The target is a cyclase from Prosthecochloris.

Target sequence: MPFRVAITVNRSLDTPAPFDRVFGLLADVARSGSFFPKVEALTQLGGGRWKWEMERIGVGNHTLQQSVYACCYVPDRDKGTIVWTPVNGIGNAVVEGSWTVKPQHNGCNAVLFSKGSLEVNLPAFLEFLLIPIIRMEFERLVDQYVSNIERELSLPGNR

Starting minibinder: SPFPRLPGMSKKEWKEFLKDILEKSLEALKVEDKNDDDADEEKKRRLRRKMREVRALIEELEQ

Predicted structure:
Amino acid sequence: MPFRVAITVNRSLDTPAPFDRVFGLLADVARSGSFFPKVEALTQLGGGRWKWEMERIGVGNHTLQQSVYACCYVPDRDKGTIVWTPVNGIGNAVVEGSWTVKPQHNGCNAVLFSKGSLEVNLPAFLEFLLIPIIRMEFERLVDQYVSNIERELSLPGNR
Amino acid sequence: SPFPRLPGMSKKEWKEFLKDILEKSLEALKVEDKNDDDADEEKKRRLRRKMREVRALIEELEQ
Repeated sequence: MPFRVAITVNRSLDTPAPFDRVFGLLADVARSGSFFPKVEALTQLGGGRWKWEMERIGVGNHTLQQSVYACCYVPDRDKGTIVWTPVNGIGNAVVEGSWTVKPQHNGCNAVLFSKGSLEVNLPAFLEFLLIPIIRMEFERLVDQYVSNIERELSLPGNR
Repeated sequence: SPFPRLPGMSKKEWKEFLKDILEKSLEALKVEDKNDDDADEEKKRRLRRKMREVRALIEELEQ
């Protein structure tokens, strides 16, 4: 009866902020994660692991999907990357991804890769209709997340 | 009855849920229509067909 929705998102931003500020923000999971919308809780589990509990995706009064998952975050300043991989056995979604930060003329470029497999506990006959709805809603969240980070990086420091 | 497997939901609740899904599917279809990818045209056609099937189910529930 339940089915899974696979989502892959790639986004990028350019910022005048220097590498150390950009990488420092993105490597700080609590701070960068605070820019992701509709998060009910983001809990540190230790060892670089973090648990995400998302608000529901719904139509009217009915829930289509509500993600709970955990990831292990590994920053690598020399590569300019922050990579997260799934923590098995937590929740109903499997999520992985990365930020890649590269210095460029007058600032940095940062590229987000995000890939998820979200469990949906609804009848299979609706699957074909629900997949694009859930993808659209997830991509809107990622777009807002990237937009919030870009805005934060465009501000003078310590505002 | 060709009704879905959502036990415990009233006929009225089920009809409302299907209507809400159709409305959101139309929104998602508009997002797909902005893409310029030929592979998406077959997906869009299949999505429109499924929407028609669900609309027909809603009409049966209203009778």

All structures and binding outcomes here are computed predictions, not measurements.

## Mutant 1: M9G/E27N

I'd call M9G/E27N a loser for predicted binding. Binder E27 lies against target M136 and forms a salt bridge with target R140; the shorter, uncharged asparagine does neither. G9 gives up a faint contact with target H62. The lost bridge is a plausible cause, though either mutation could contribute. The starting design remains the parent.

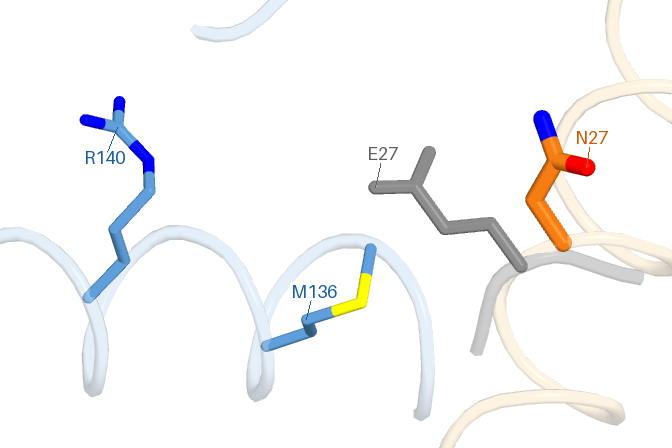
E27N near target M136 and R140, with the old side chain gray, the new one orange and target residues blue. The close-ups each come from a single predicted structure, whose polar contacts are dashed; only those that persist from model to model count as bonds in the text.

## Mutant 2: S25Y/V31M/M51V

The S25Y/V31M/M51V variant brings no predicted gain or loss. Binder Y25 hydrogen-bonds to the backbone of target L129 and reaches target P132, I133 and M136. However, M31 lets go of target M136, V51 leaves target L129, and the pose shifts. These changes may cancel out, and the parent stays.

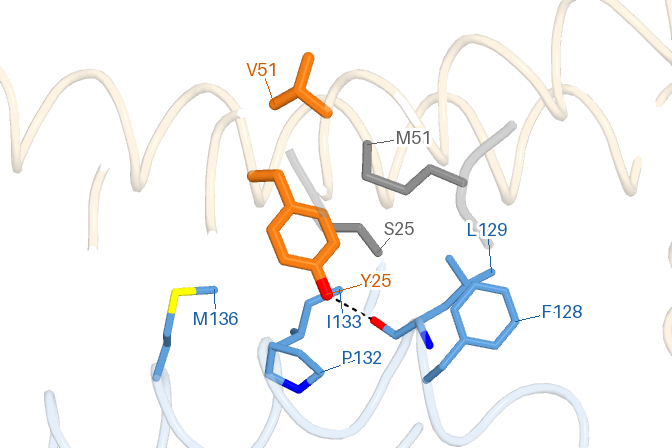
S25Y and M51V with target F128, L129, P132, I133 and M136.

## Mutant 3: S25A/N35K/R46E

S25A/N35K/R46E in the binder is expected to raise affinity. Where serine only grazes the target, A25 rests on target I133, a natural partner for a methyl group. K35 adds a salt bridge to target E139, while E46 still touches target F128. No single mutation can take the credit, and all three pass into the new parent.

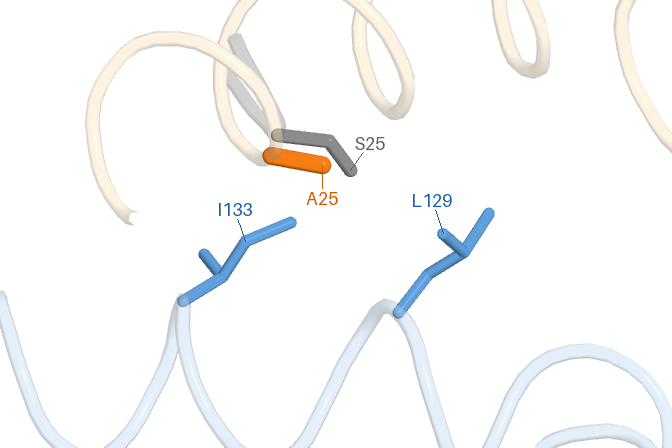
S25A beside target L129 and I133.

## Mutant 4: E27V/L47W

Consider E27V/L47W, which greatly worsens modelled binding. V27 keeps target M136 but cannot pair with target R140, and the bulky W47 trades target L129 for F128. Binder K24 also loses its salt bridge to target E137. Weaker charge pairing probably contributes, and the mutant is dropped.

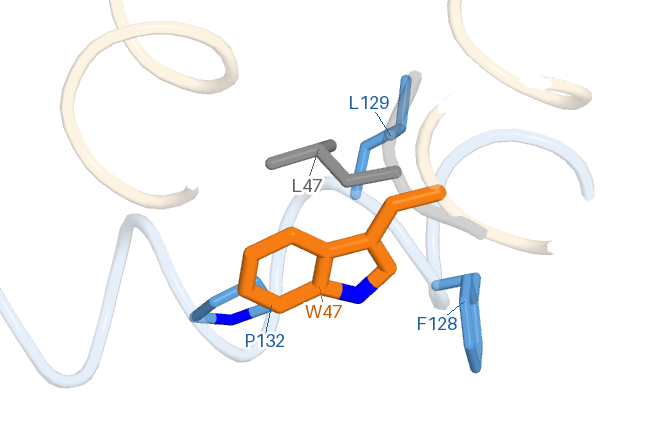
L47W with target F128, L129 and P132.

## Mutant 5: L22S

I'd call L22S a winner for predicted binding, and it joins the parent. Leucine and serine both merely brush target L129, so direct contacts don't explain the gain. The helix may settle differently, since binder A25 now meets target L129 and binder L29 meets target P132.

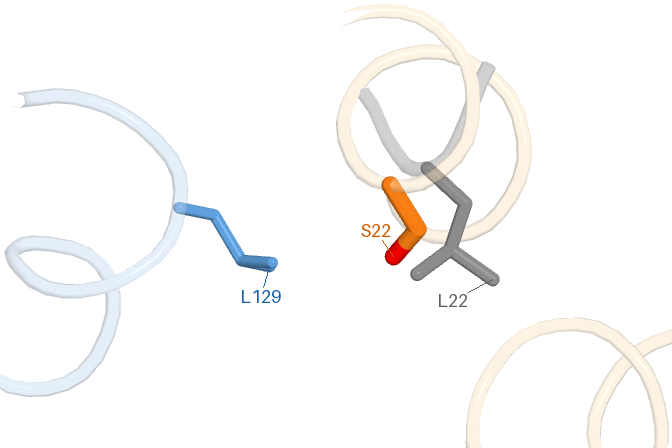
L22S near target L129.

## Mutant 6: I21V/L29Y

The I21V/L29Y variant is one to drop, with far worse predicted binding. Binder I21 spans target V59, L64 and L129, linking the target's strands and helix. The shorter valine reaches only the helix, at target L129 and L130. Y29 gains a hydrogen bond to the backbone of target F128. Lost strand contact may be the problem, but neither mutation is isolated.

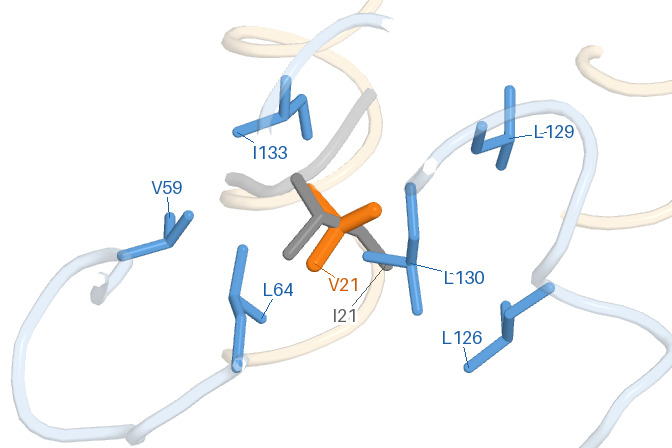
I21V among target V59, L64, L126, L129, L130 and I133.

## Mutant 7: A25L

A25L in the binder is expected to lower affinity sharply, so alanine stays. Leucine keeps target I133 but loses target L129, while binder I21 leaves target L64 and binder A28 leaves target P132. Its branched side chain may fit poorly in this pose. Size alone is an incomplete explanation, because mutant 2 tolerates tyrosine here, with other mutations and a shifted pose.

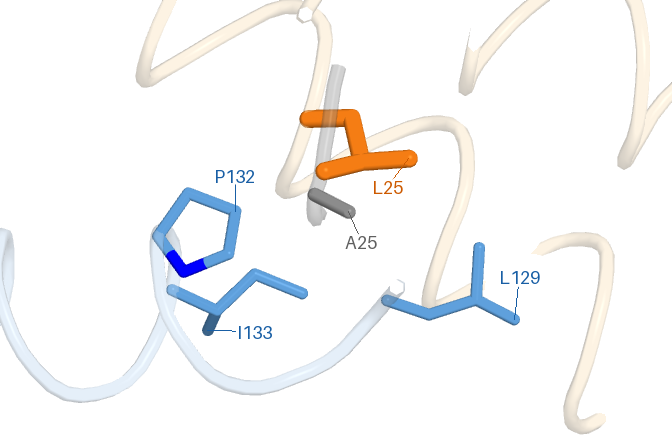
A25L with target L129, P132 and I133.

## Mutant 8: D20T/K35H

Consider D20T/K35H, which makes computed binding much worse. T20 touches target V59 as aspartate does. Histidine, shorter than lysine and mostly uncharged, loses the salt bridge to target E139, and binder I21 slips off target V59 and L64. These losses seem to outweigh any relief from repulsion between binder K35 and target R11. The parent is unchanged.

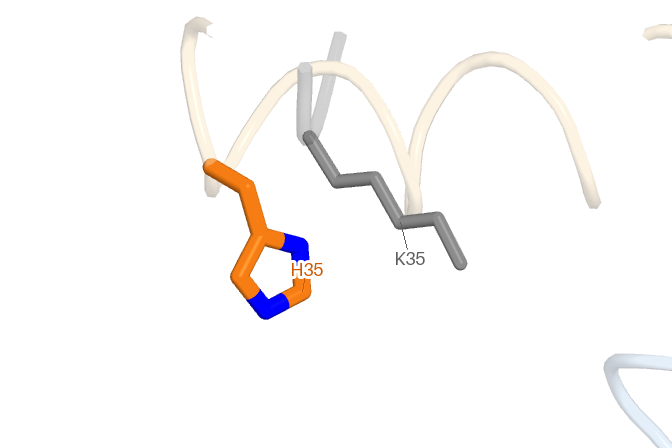
K35H, with the old binder laid onto the new pose and no target residue close enough to draw.

## Mutant 9: D36A/E53R

I'd call D36A/E53R a predicted winner, and it becomes the parent. Binder loop position 36 makes no lasting target contact either way. On the second helix, R53 reaches target F128, which glutamate does not, and binder V54 joins it. Arginine's long side chain can lie along an aromatic ring, which may help, though both mutations also remove negative charge.

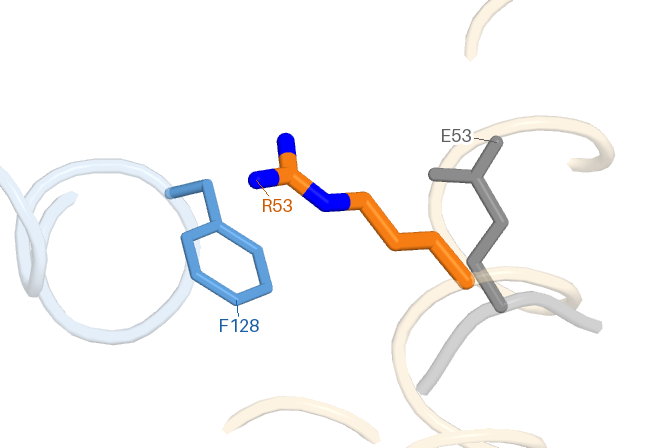
E53R beside target F128.

## Mutant 10: F3L/A25S

The F3L/A25S variant is predicted to bind about as well as the parent and is not kept. Binder loop residue L3 holds target F125 but loses target F128. S25 retains alanine's contacts and adds a hydrogen bond to the backbone of target L129, without evident net benefit.

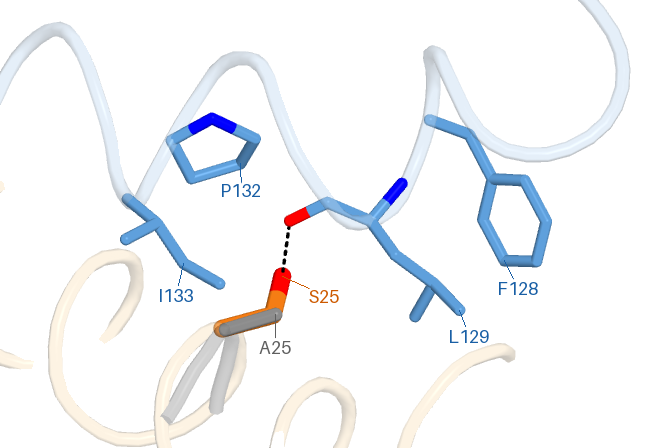
A25S with target F128, L129, P132 and I133.

## Mutant 11: W14G/D20M

W14G/D20M in the binder is expected to leave affinity about intact. Removing the tryptophan ring costs its contact with target F125, but binder L6 picks up that residue and may compensate. M20 stays against target V59, suggesting that this contact needs no acidic side chain. The parent carries on.

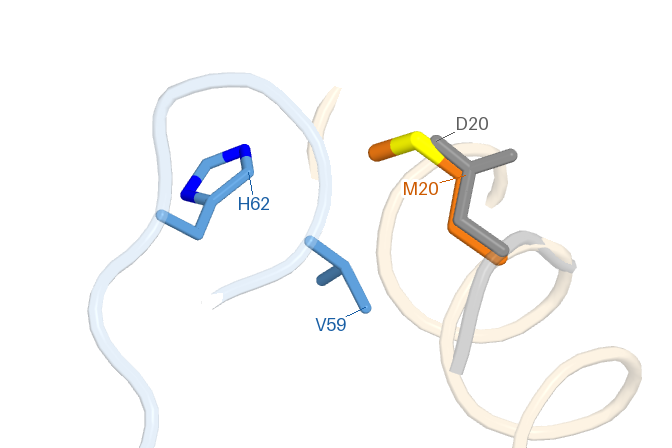
D20M near target V59 and H62.

## Mutant 12: F3L

Consider F3L by itself, which leaves predicted binding essentially alone. Leucine again keeps target F125 and gives up target F128, so an aromatic ring appears dispensable at this loop position. By comparison, A25S in mutant 10 looks roughly neutral too. The parent retains F3.

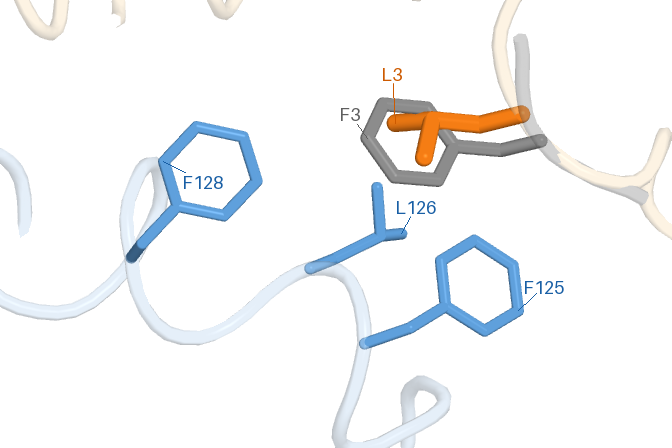
F3L with target F125, L126 and F128.

## Mutant 13: F17H/I21L/S22L

I'd call F17H/I21L/S22L a heavy loser for predicted binding, and it is discarded. The binder cannot be placed reliably, so its new contacts are unknown. In the parent, F17 covers target V59, H62 and L64, and a polar histidine may suit that largely hydrophobic patch poorly. The mutant also reshapes I21 and reverses the favorable L22S, leaving the cause unresolved.

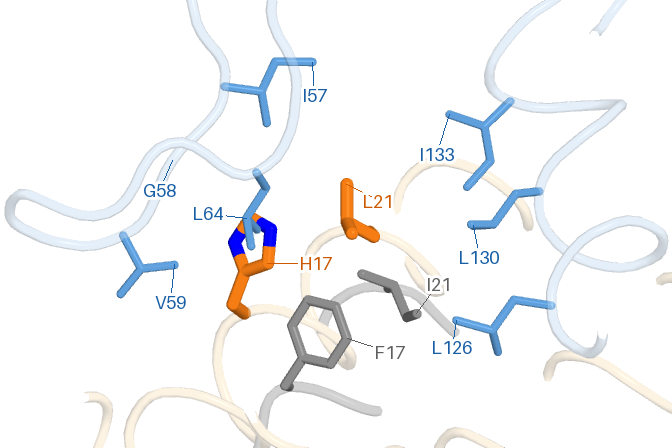
F17H and I21L with nearby target residues, including V59, L64, L126 and L130.

## Mutant 14: F3I/I21L/L29R

The F3I/I21L/L29R variant is dropped, as its modelled binding is far worse. L21 gains target L130 and I133 but loses target V59, which binder F17 also leaves. R29 hydrogen-bonds to the backbone of target F128, yet binder positions 3, 53 and 54 all lose that residue. Leucine branches differently from isoleucine and may unseat the helix, although the other mutations could matter as much.

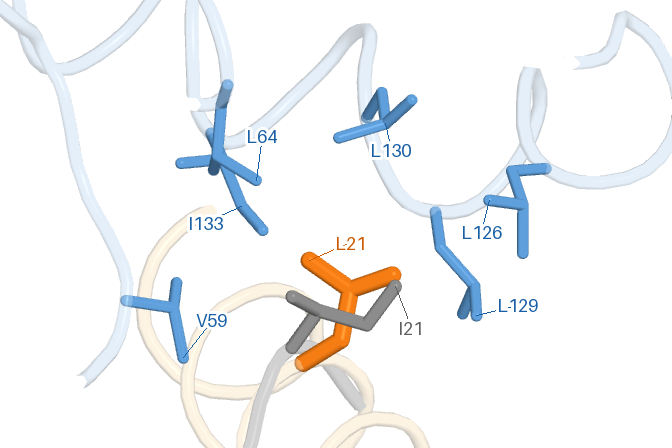
I21L among target V59, L64, L126, L129, L130 and I133.

## Mutant 15: F3Y/A28L/R53A

F3Y/A28L/R53A in the binder is expected to lower affinity steeply. Both Y3 and A53 lose target F128. The larger L28 adds target I133 to its contacts with target P132 and M136, while binder F17 comes off target V59 and L64. Crowding at position 28 and poorer coverage of target F128 are both plausible causes. The parent stays.

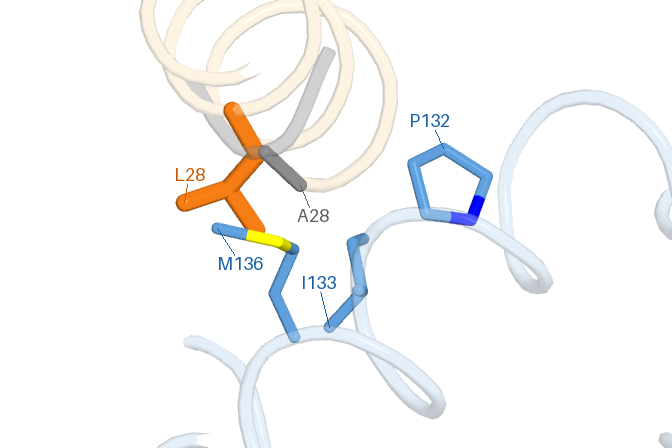
A28L against target P132, I133 and M136.

## Mutant 16: S22Y

Consider S22Y, which has little effect on predicted binding and is not adopted. Tyrosine makes fuller contact with target L129 than serine does, but binder V54 and L57 lose that residue, apparently an even trade. Tolerance of so large a ring suggests that the gain from L22S is not simply about size.

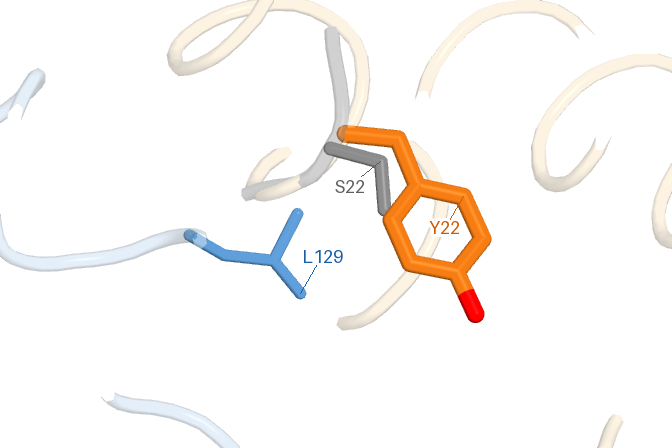
S22Y beside target L129.

## What the target wants

The best design is mutant 9, which carries L22S/S25A/N35K/D36A/R46E/E53R and is predicted to bind far better than the start.

Final sequence: SPFPRLPGMSKKEWKEFLKDISEKALEALKVEDKKADDADEEKKRELRRKMRRVRALIEELEQ

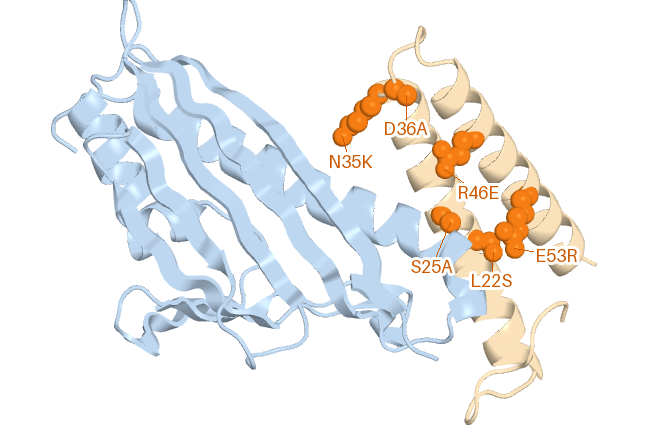
The final complex, with the target pale blue, the binder pale orange and side chains that differ from the start as orange spheres.

The predictions favor a hydrophobic face spanning the target's strands and helix. Binder F17 and I21 cover target V59 and L64, and every mutant that replaces I21 fares much worse, though always alongside other mutations. Small residues, alanine or serine at binder position 25 and alanine at 28, suit the surface formed by target L129, P132, I133 and M136. Binder R53, V54 and L57 cover target F128.

Long charged side chains border this face: binder K24 pairs with target E137, binder E27 with target R140, and binder K35 with target E139 and D143. Binder positions 3, 14 and 20 tolerate some change.

The predictions argue against leucine at binder positions 22 and 25 and, less directly, against bulk at 28, breaking the salt bridges or loosening the hold on the target's strands. No mutant that adds a hydrogen bond to the target's backbone improves on its parent.